# Mutating a minibinder against a LIM zinc-binding domain-containing protein

The binder covered a surface of strands and loops on a LIM zinc-binding domain-containing protein from Bacteroidota. There, exposed hydrophobic side chains lay among polar groups and accessible stretches of backbone. The 63-residue minibinder met this surface with two helices.

Target sequence: MTGYVKYYECSSCHYGEQFVQGPGFLVRPQSYHEYISGNHRLFHYKIHEKIISLSDQYPRLLISATYQVYKCPSCGILFNKSKVNMVSDDQLLHVNEFKCTHCRRRLKPTNINRLRRAVCPVCLKTSFIRKKEVDLLWNAAGG

Starting binder sequence: NLIRRVRRLQAIVRELYRIAKLRERRARRRGDGPATALYRLIMEILGNIYVSLFAILQMLKNQ

Here is the predicted structure of the unmutated complex.
């Protein structure tokens, strides 16, 4: 699985921000035991609470995560989050959803390899342009 | 502070990645297979370092 880092810069106000899409920590599914022994505060508190709750109900719970970029369907602002999957016996039990900090709308996944222009989070103009010369790639080493 | 230091490391890794990418391109154009393979490996290692630094930033921002 190939990961990407893309850099966006506003052509109007020159604000810059990096976005990461692809494998990161926990791309290999981990049992609850493996998860808690490593770092039980790896994710946001509410995600951690959900993992604990499901681990009580599902002894074969597996947790995995990737980096995902989301876009607000209303205002168009991009957000970089960890998409956390919670699975038992190949059944998806939970995957995190996120809300826009401005619009409170449910965020939708987007693909930064196909998204060349976005809304700048500072000036709110559609002038947040992907800069190709600073792109990086990686592959998951331990899939 | 730690966040600023991690971002500085990312900037260094990004610069090294850019240099390695340029050297890979030049080696490939001159037909130097061993040098091409070396710089491709260096780029992969630098990419993984960059993502690890990004993960550190996300953990620090979640404090």

All structures, and all judgments of whether binding rose, fell or held, came from computation rather than measurement. Each design was made from, and compared with, the best so far, called the working design.

## Phe54Tyr

Binder Phe54, in helix 2, packed against target Gln18, Val20 and Tyr67. The predicted call on Phe54Tyr was no difference. Tyrosine kept target Val20 and Tyr67 and hydrogen-bonded to Asn80, but lost the Gln18 packing. Gain and loss may have canceled, and phenylalanine stayed.

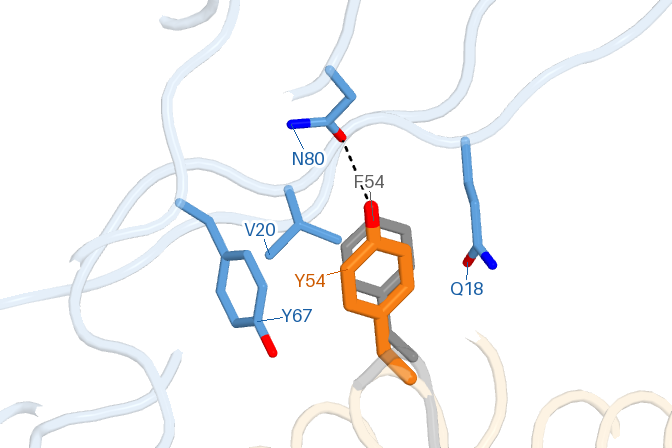
Phe54Tyr with target Gln18, Val20, Tyr67 and Asn80, with the old side chain gray, the new one orange and target residues blue. Dashes in these pictures mark polar contacts in a single prediction; the text counts only contacts that most of the models share.

## Leu57Ile

Binder Leu57, in helix 2, only grazed target Gln18. With Leu57Ile, predicted binding held. Isoleucine made no lasting target contact, but there had been little to lose. Leucine was retained.

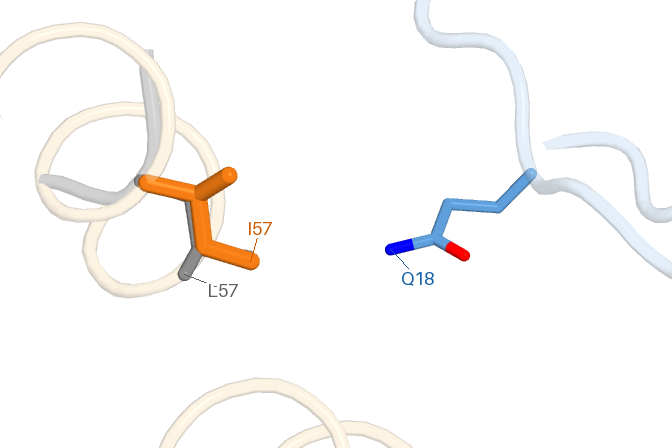
Leu57Ile beside target Gln18.

## Met43Tyr/Tyr50Phe

In helix 2, binder Met43 brushed target Leu137, while Tyr50 packed against target Val5, Gln18 and Leu136 and hydrogen-bonded to Gln18. Met43Tyr/Tyr50Phe was neutral for predicted binding.

Binder Tyr43 found no stable partner. Phe50 preserved the packing without the hydrogen bond, and binder Arg14 now bonded to target Gln18, perhaps compensating. Neither mutation was kept.

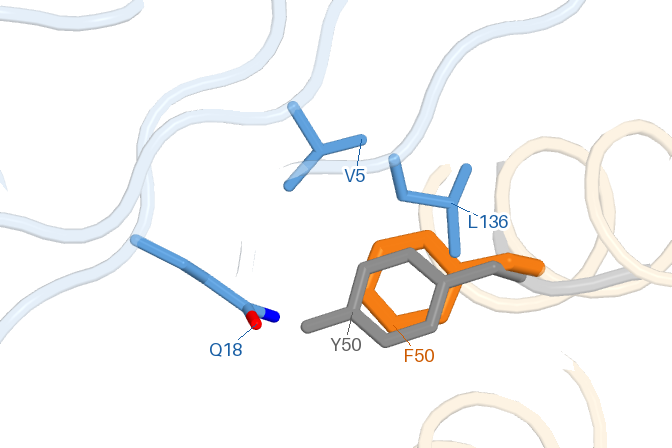
Tyr50Phe with target Val5, Gln18 and Leu136.

## Tyr17Phe/Gln58Asn

Binder Tyr17, in helix 1, rested on target Leu136 and hydrogen-bonded to the Leu137 backbone. Gln58, in helix 2, lightly touched target Tyr67 and Asn80. For Tyr17Phe/Gln58Asn, the computed verdict was no difference.

Binder Phe17 packed against both target leucines, and Asn58 only skimmed target Tyr67. The ring's packing may have made up for the missing hydroxyl. The working design was unchanged.

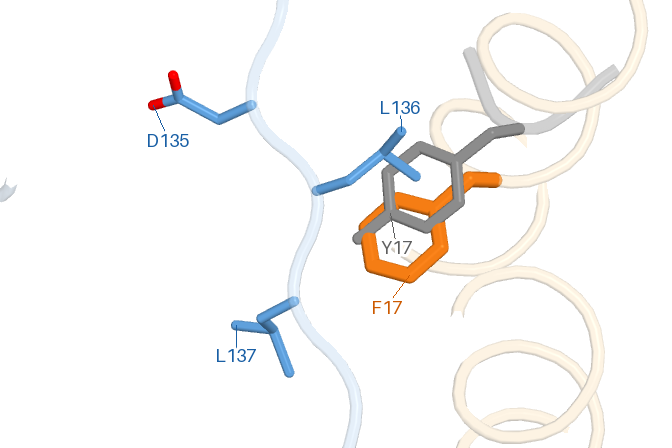
Tyr17Phe with target Asp135, Leu136 and Leu137.

## Gly47Ser

Binder Gly47, in helix 2, made glancing contact with target Leu137 and Trp138. With Gly47Ser, predicted binding worsened. The complex could not be modeled confidently, so any explanation is tentative, but even serine may have been too large where the helix passed so near the target. Glycine stayed.

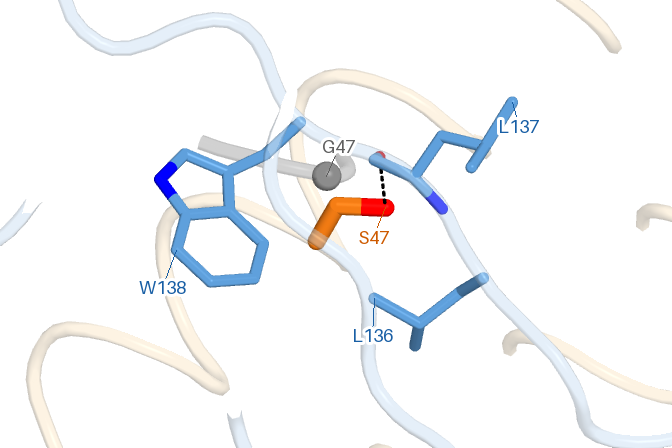
Gly47Ser near target Leu136, Leu137 and Trp138.

## Asn48His

Binder Asn48, also in helix 2, just reached target Trp138 and Asn139. Asn48His was favorable for predicted binding.

Histidine packed against target Trp138 and hydrogen-bonded to the Asn139 backbone. Binder Glu44 gained the same kinds of contact and Arg14 bonded to target Tyr7, although binder Tyr50 stopped packing on target Gln18. Being both aromatic and polar, histidine probably suited a tryptophan flanked by exposed backbone. This became the working design.

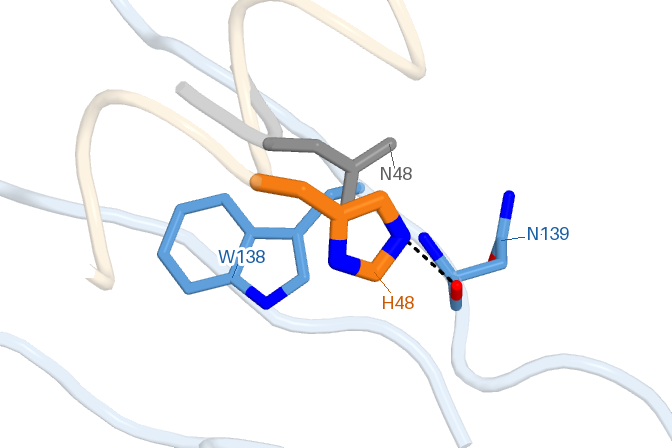
Asn48His with target Trp138 and Asn139.

## Tyr17Ile

Binder Tyr17 still lay on target Leu136 and bonded to the Leu137 backbone. The predicted call on Tyr17Ile was weaker binding, and no reliable binding arrangement emerged. Since phenylalanine had been tolerated in an earlier pair, the likely problem was replacing a flat ring with a shorter, branched side chain. Tyrosine was kept.

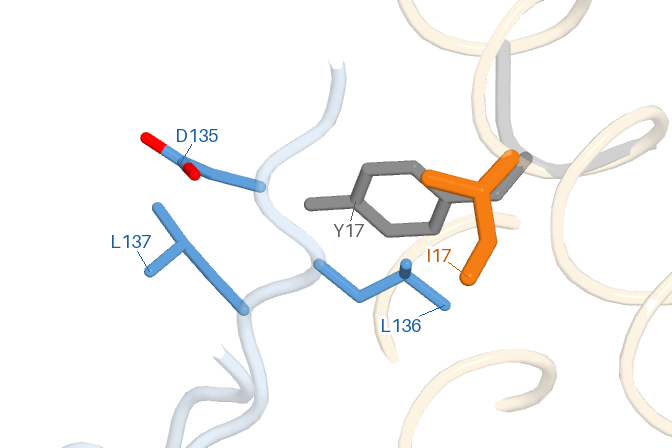
Tyr17Ile, laid onto the earlier design's pose, with target Asp135, Leu136 and Leu137.

## Ala55Asp

Binder Ala55, in helix 2, packed against Phe25 in a target loop. With Ala55Asp, predicted binding improved.

Aspartate nestled against target Gly24, Phe25, Leu26 and Tyr67, hydrogen-bonding to the Phe25 and Leu26 backbone and to Tyr67. Binder His48, Gln58 and Asn62 also gained contacts, with target Ala141, Tyr67 and the Leu42 backbone respectively. A loop with hydrophobic side chains can still expose backbone NH groups, which probably suited the short carboxylate. Asp55 joined His48 in the working design.

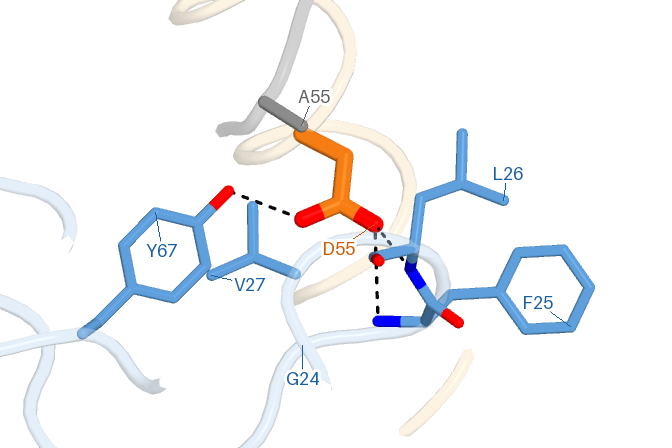
Ala55Asp with target Gly24, Phe25, Leu26, Val27 and Tyr67.

## Tyr50Phe/Val51Met

Binder Tyr50 packed against target Val5 and Leu136 and bonded to Gln18, while neighboring Val51 sat against target Gly24, Tyr67 and Trp138. Tyr50Phe/Val51Met was unfavorable for predicted binding.

Binder Phe50 traded the hydrogen bond for packing on target Gln18, and Met51 exchanged target Gly24 for Val20. Helix 1 gained contacts, but binder Glu44 and His48 lost their bonds to the target Asn139 backbone. The longer methionine may have displaced helix 2, though neither mutation was tested alone. Both were dropped.

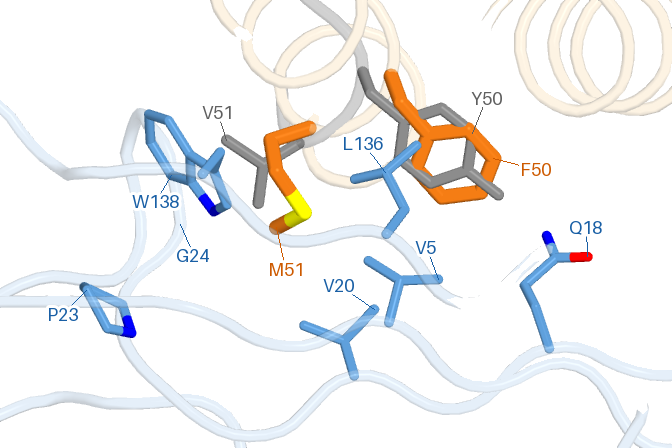
Tyr50Phe/Val51Met with target Val5, Gln18, Val20, Pro23, Gly24, Leu136 and Trp138.

## Glu44Pro

Binder Glu44, in helix 2, packed against target Trp138 and Asn139 and bonded to the latter's backbone. The computed verdict on Glu44Pro was weaker binding. Proline merely brushed target Leu137 and Trp138, and contacts shifted around target Gln18. Besides removing the hydrogen bond, proline may have distorted the helix, since it lacks a backbone NH. Glutamate stayed.

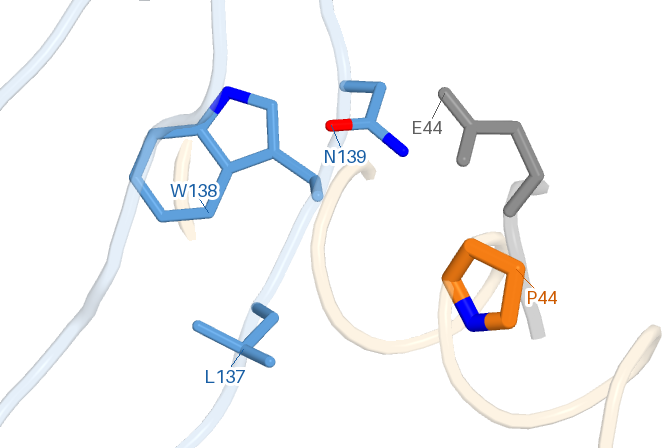
Glu44Pro with target Leu137, Trp138 and Asn139.

## Gln10Glu

Binder Gln10, in helix 1, hydrogen-bonded to target Gln18. With Gln10Glu, predicted binding worsened. Glutamate scarcely reached that residue, and binder Phe54 lost its packing there too. An amide can both donate and accept hydrogen bonds, whereas a carboxylate only accepts, which may explain the loss. Glutamine was retained.

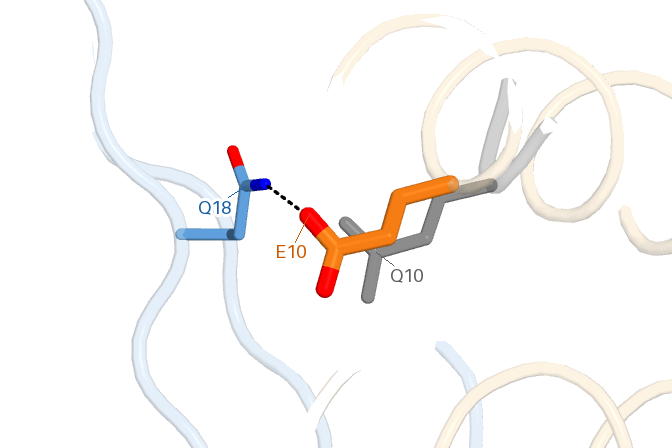
Gln10Glu beside target Gln18.

## Gln10His/Asp55His

Binder Gln10 bonded to target Gln18, and Asp55 to the target Phe25–Leu26 backbone and Tyr67. Gln10His/Asp55His was strongly unfavorable for predicted binding, with no dependable model of the complex. A bulky ring would plausibly fit the loop poorly in place of a carboxylate, but the damage could have come from either site. The pair was discarded.

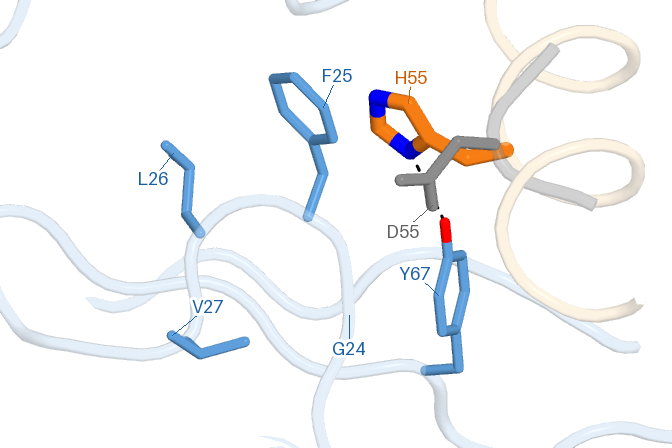
Asp55His with target Gly24, Phe25, Leu26, Val27 and Tyr67.

## Arg7Lys

Binder Arg7, in helix 1, formed a salt bridge with target Glu17. The predicted call on Arg7Lys was no difference. Lysine made no persistent target contact, suggesting that the bridge contributed little, as is common for ion pairs exposed to water. Arginine stayed.

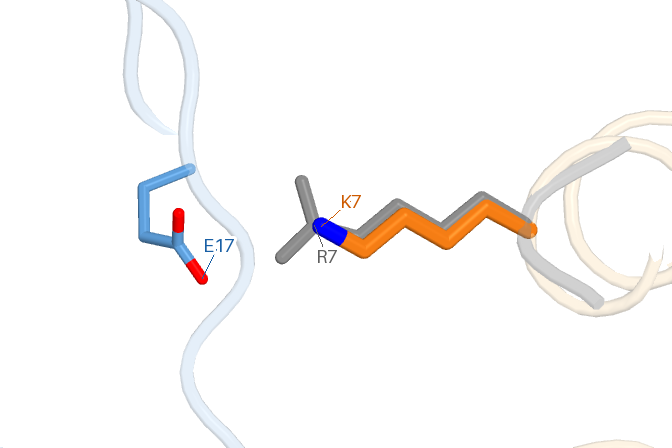
Arg7Lys beside target Glu17.

## Arg14Asp/Tyr17Trp

In helix 1, binder Arg14 and Tyr17 both packed against target Leu136, and Tyr17 bonded to the Leu137 backbone. With Arg14Asp/Tyr17Trp, predicted binding worsened.

Binder Asp14 hydrogen-bonded to target Tyr7 and formed a salt bridge with Lys132. Trp17 spread over target Val134, Asp135 and Leu136 without the backbone bond. The new contacts did not explain the decline, and neither mutation could be singled out. Both were dropped.

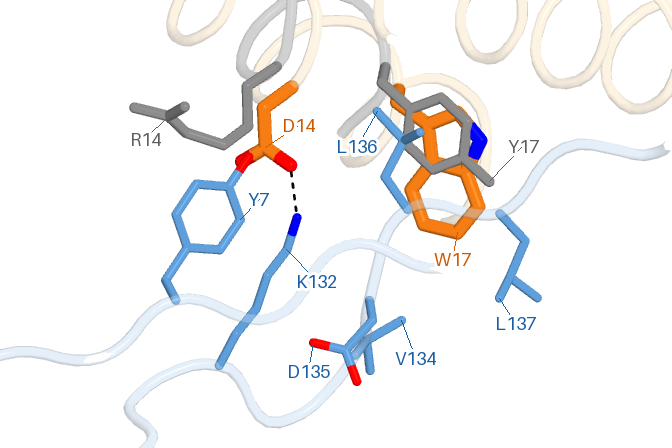
Arg14Asp/Tyr17Trp with target Tyr7, Lys132, Val134, Asp135, Leu136 and Leu137.

## Ser52Met/Asn62Tyr

In helix 2, binder Ser52 grazed target Phe25, and Asn62 hydrogen-bonded to the target Leu42 backbone. Ser52Met/Asn62Tyr was favorable for predicted binding.

Binder Met52 packed against target Phe25, as His48 now did, while Tyr62 lay along target Arg41, Leu42, Phe43 and His44. Binder Arg18 and Lys21 engaged target Glu133 and the Asp135 backbone respectively, though some contacts, including binder Glu44's backbone bond, disappeared. The larger side chains probably helped by covering more loop surface, but their separate contributions were unknown. Both entered the working design.

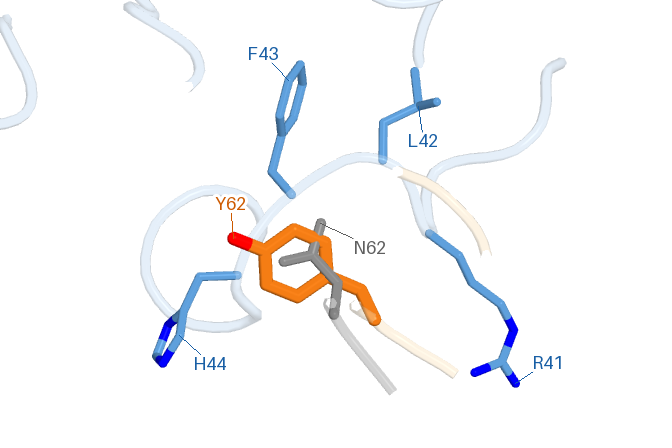
Asn62Tyr with target Arg41, Leu42, Phe43 and His44.

## Leu57Met

Binder Leu57 remained in only slight contact with target Gln18. The computed verdict on Leu57Met was much weaker binding.

Methionine made no lasting target contact. In helix 1, binder Arg7, Gln10 and Arg18 lost their respective contacts with target Glu17, Gln18 and Glu133, although binder Arg14 and Met59 gained others. Isoleucine had also lacked target contact but was tolerated, so a branched side chain here may have helped position the helices. Leucine stayed.

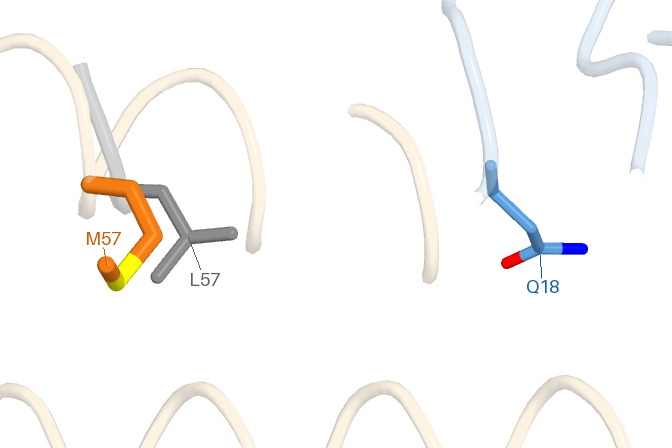
Leu57Met beside target Gln18.

## The resulting design

The best design carried Asn48His/Ser52Met/Ala55Asp/Asn62Tyr. Its interface was modeled with confidence, and it was predicted to bind far better than the starting binder.

Final binder sequence: NLIRRVRRLQAIVRELYRIAKLRERRARRRGDGPATALYRLIMEILGHIYVMLFDILQMLKYQ

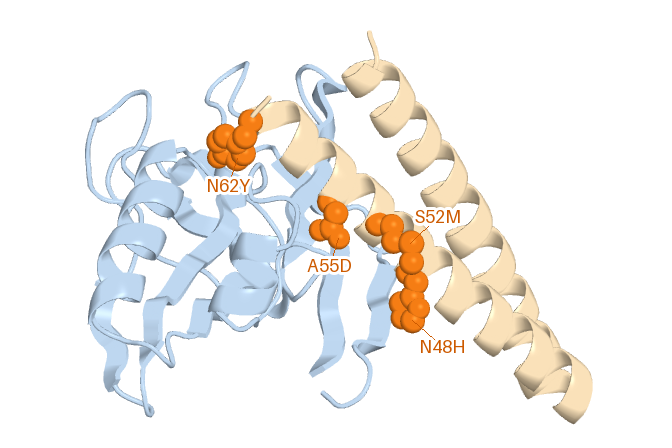
The final complex, with the target pale blue, the binder pale orange and the side chains that differ from the start as orange spheres.

## What this target wanted from a binder

The predictions favored polar side chains that reached target backbone while packing closely: binder His48 at target Trp138 and Asn139, and binder Asp55 at the target Gly24–Leu26 loop. They also favored, as a pair, hydrophobic Met52 over target Phe25 and aromatic Tyr62 along target Arg41–His44.

The central contacts came from phenylalanine or tyrosine at binder positions 17, 50 and 54, covering target Leu136, Val5, Val20 and Tyr67. Compact binder Val51 sat against target Trp138, and the amide of binder Gln10 bonded to target Gln18.

On the binder, the predictions argued against enlarging Gly47 and against glutamate at 10, isoleucine at 17, proline at 44 and methionine at 57. Methionine at 51, histidine at 10 or 55, aspartate at 14 and tryptophan at 17 were suspect only as members of pairs. Overall, the models favored extending helix 2's contact with the target's loops and exposed backbone while preserving the close fit at the center.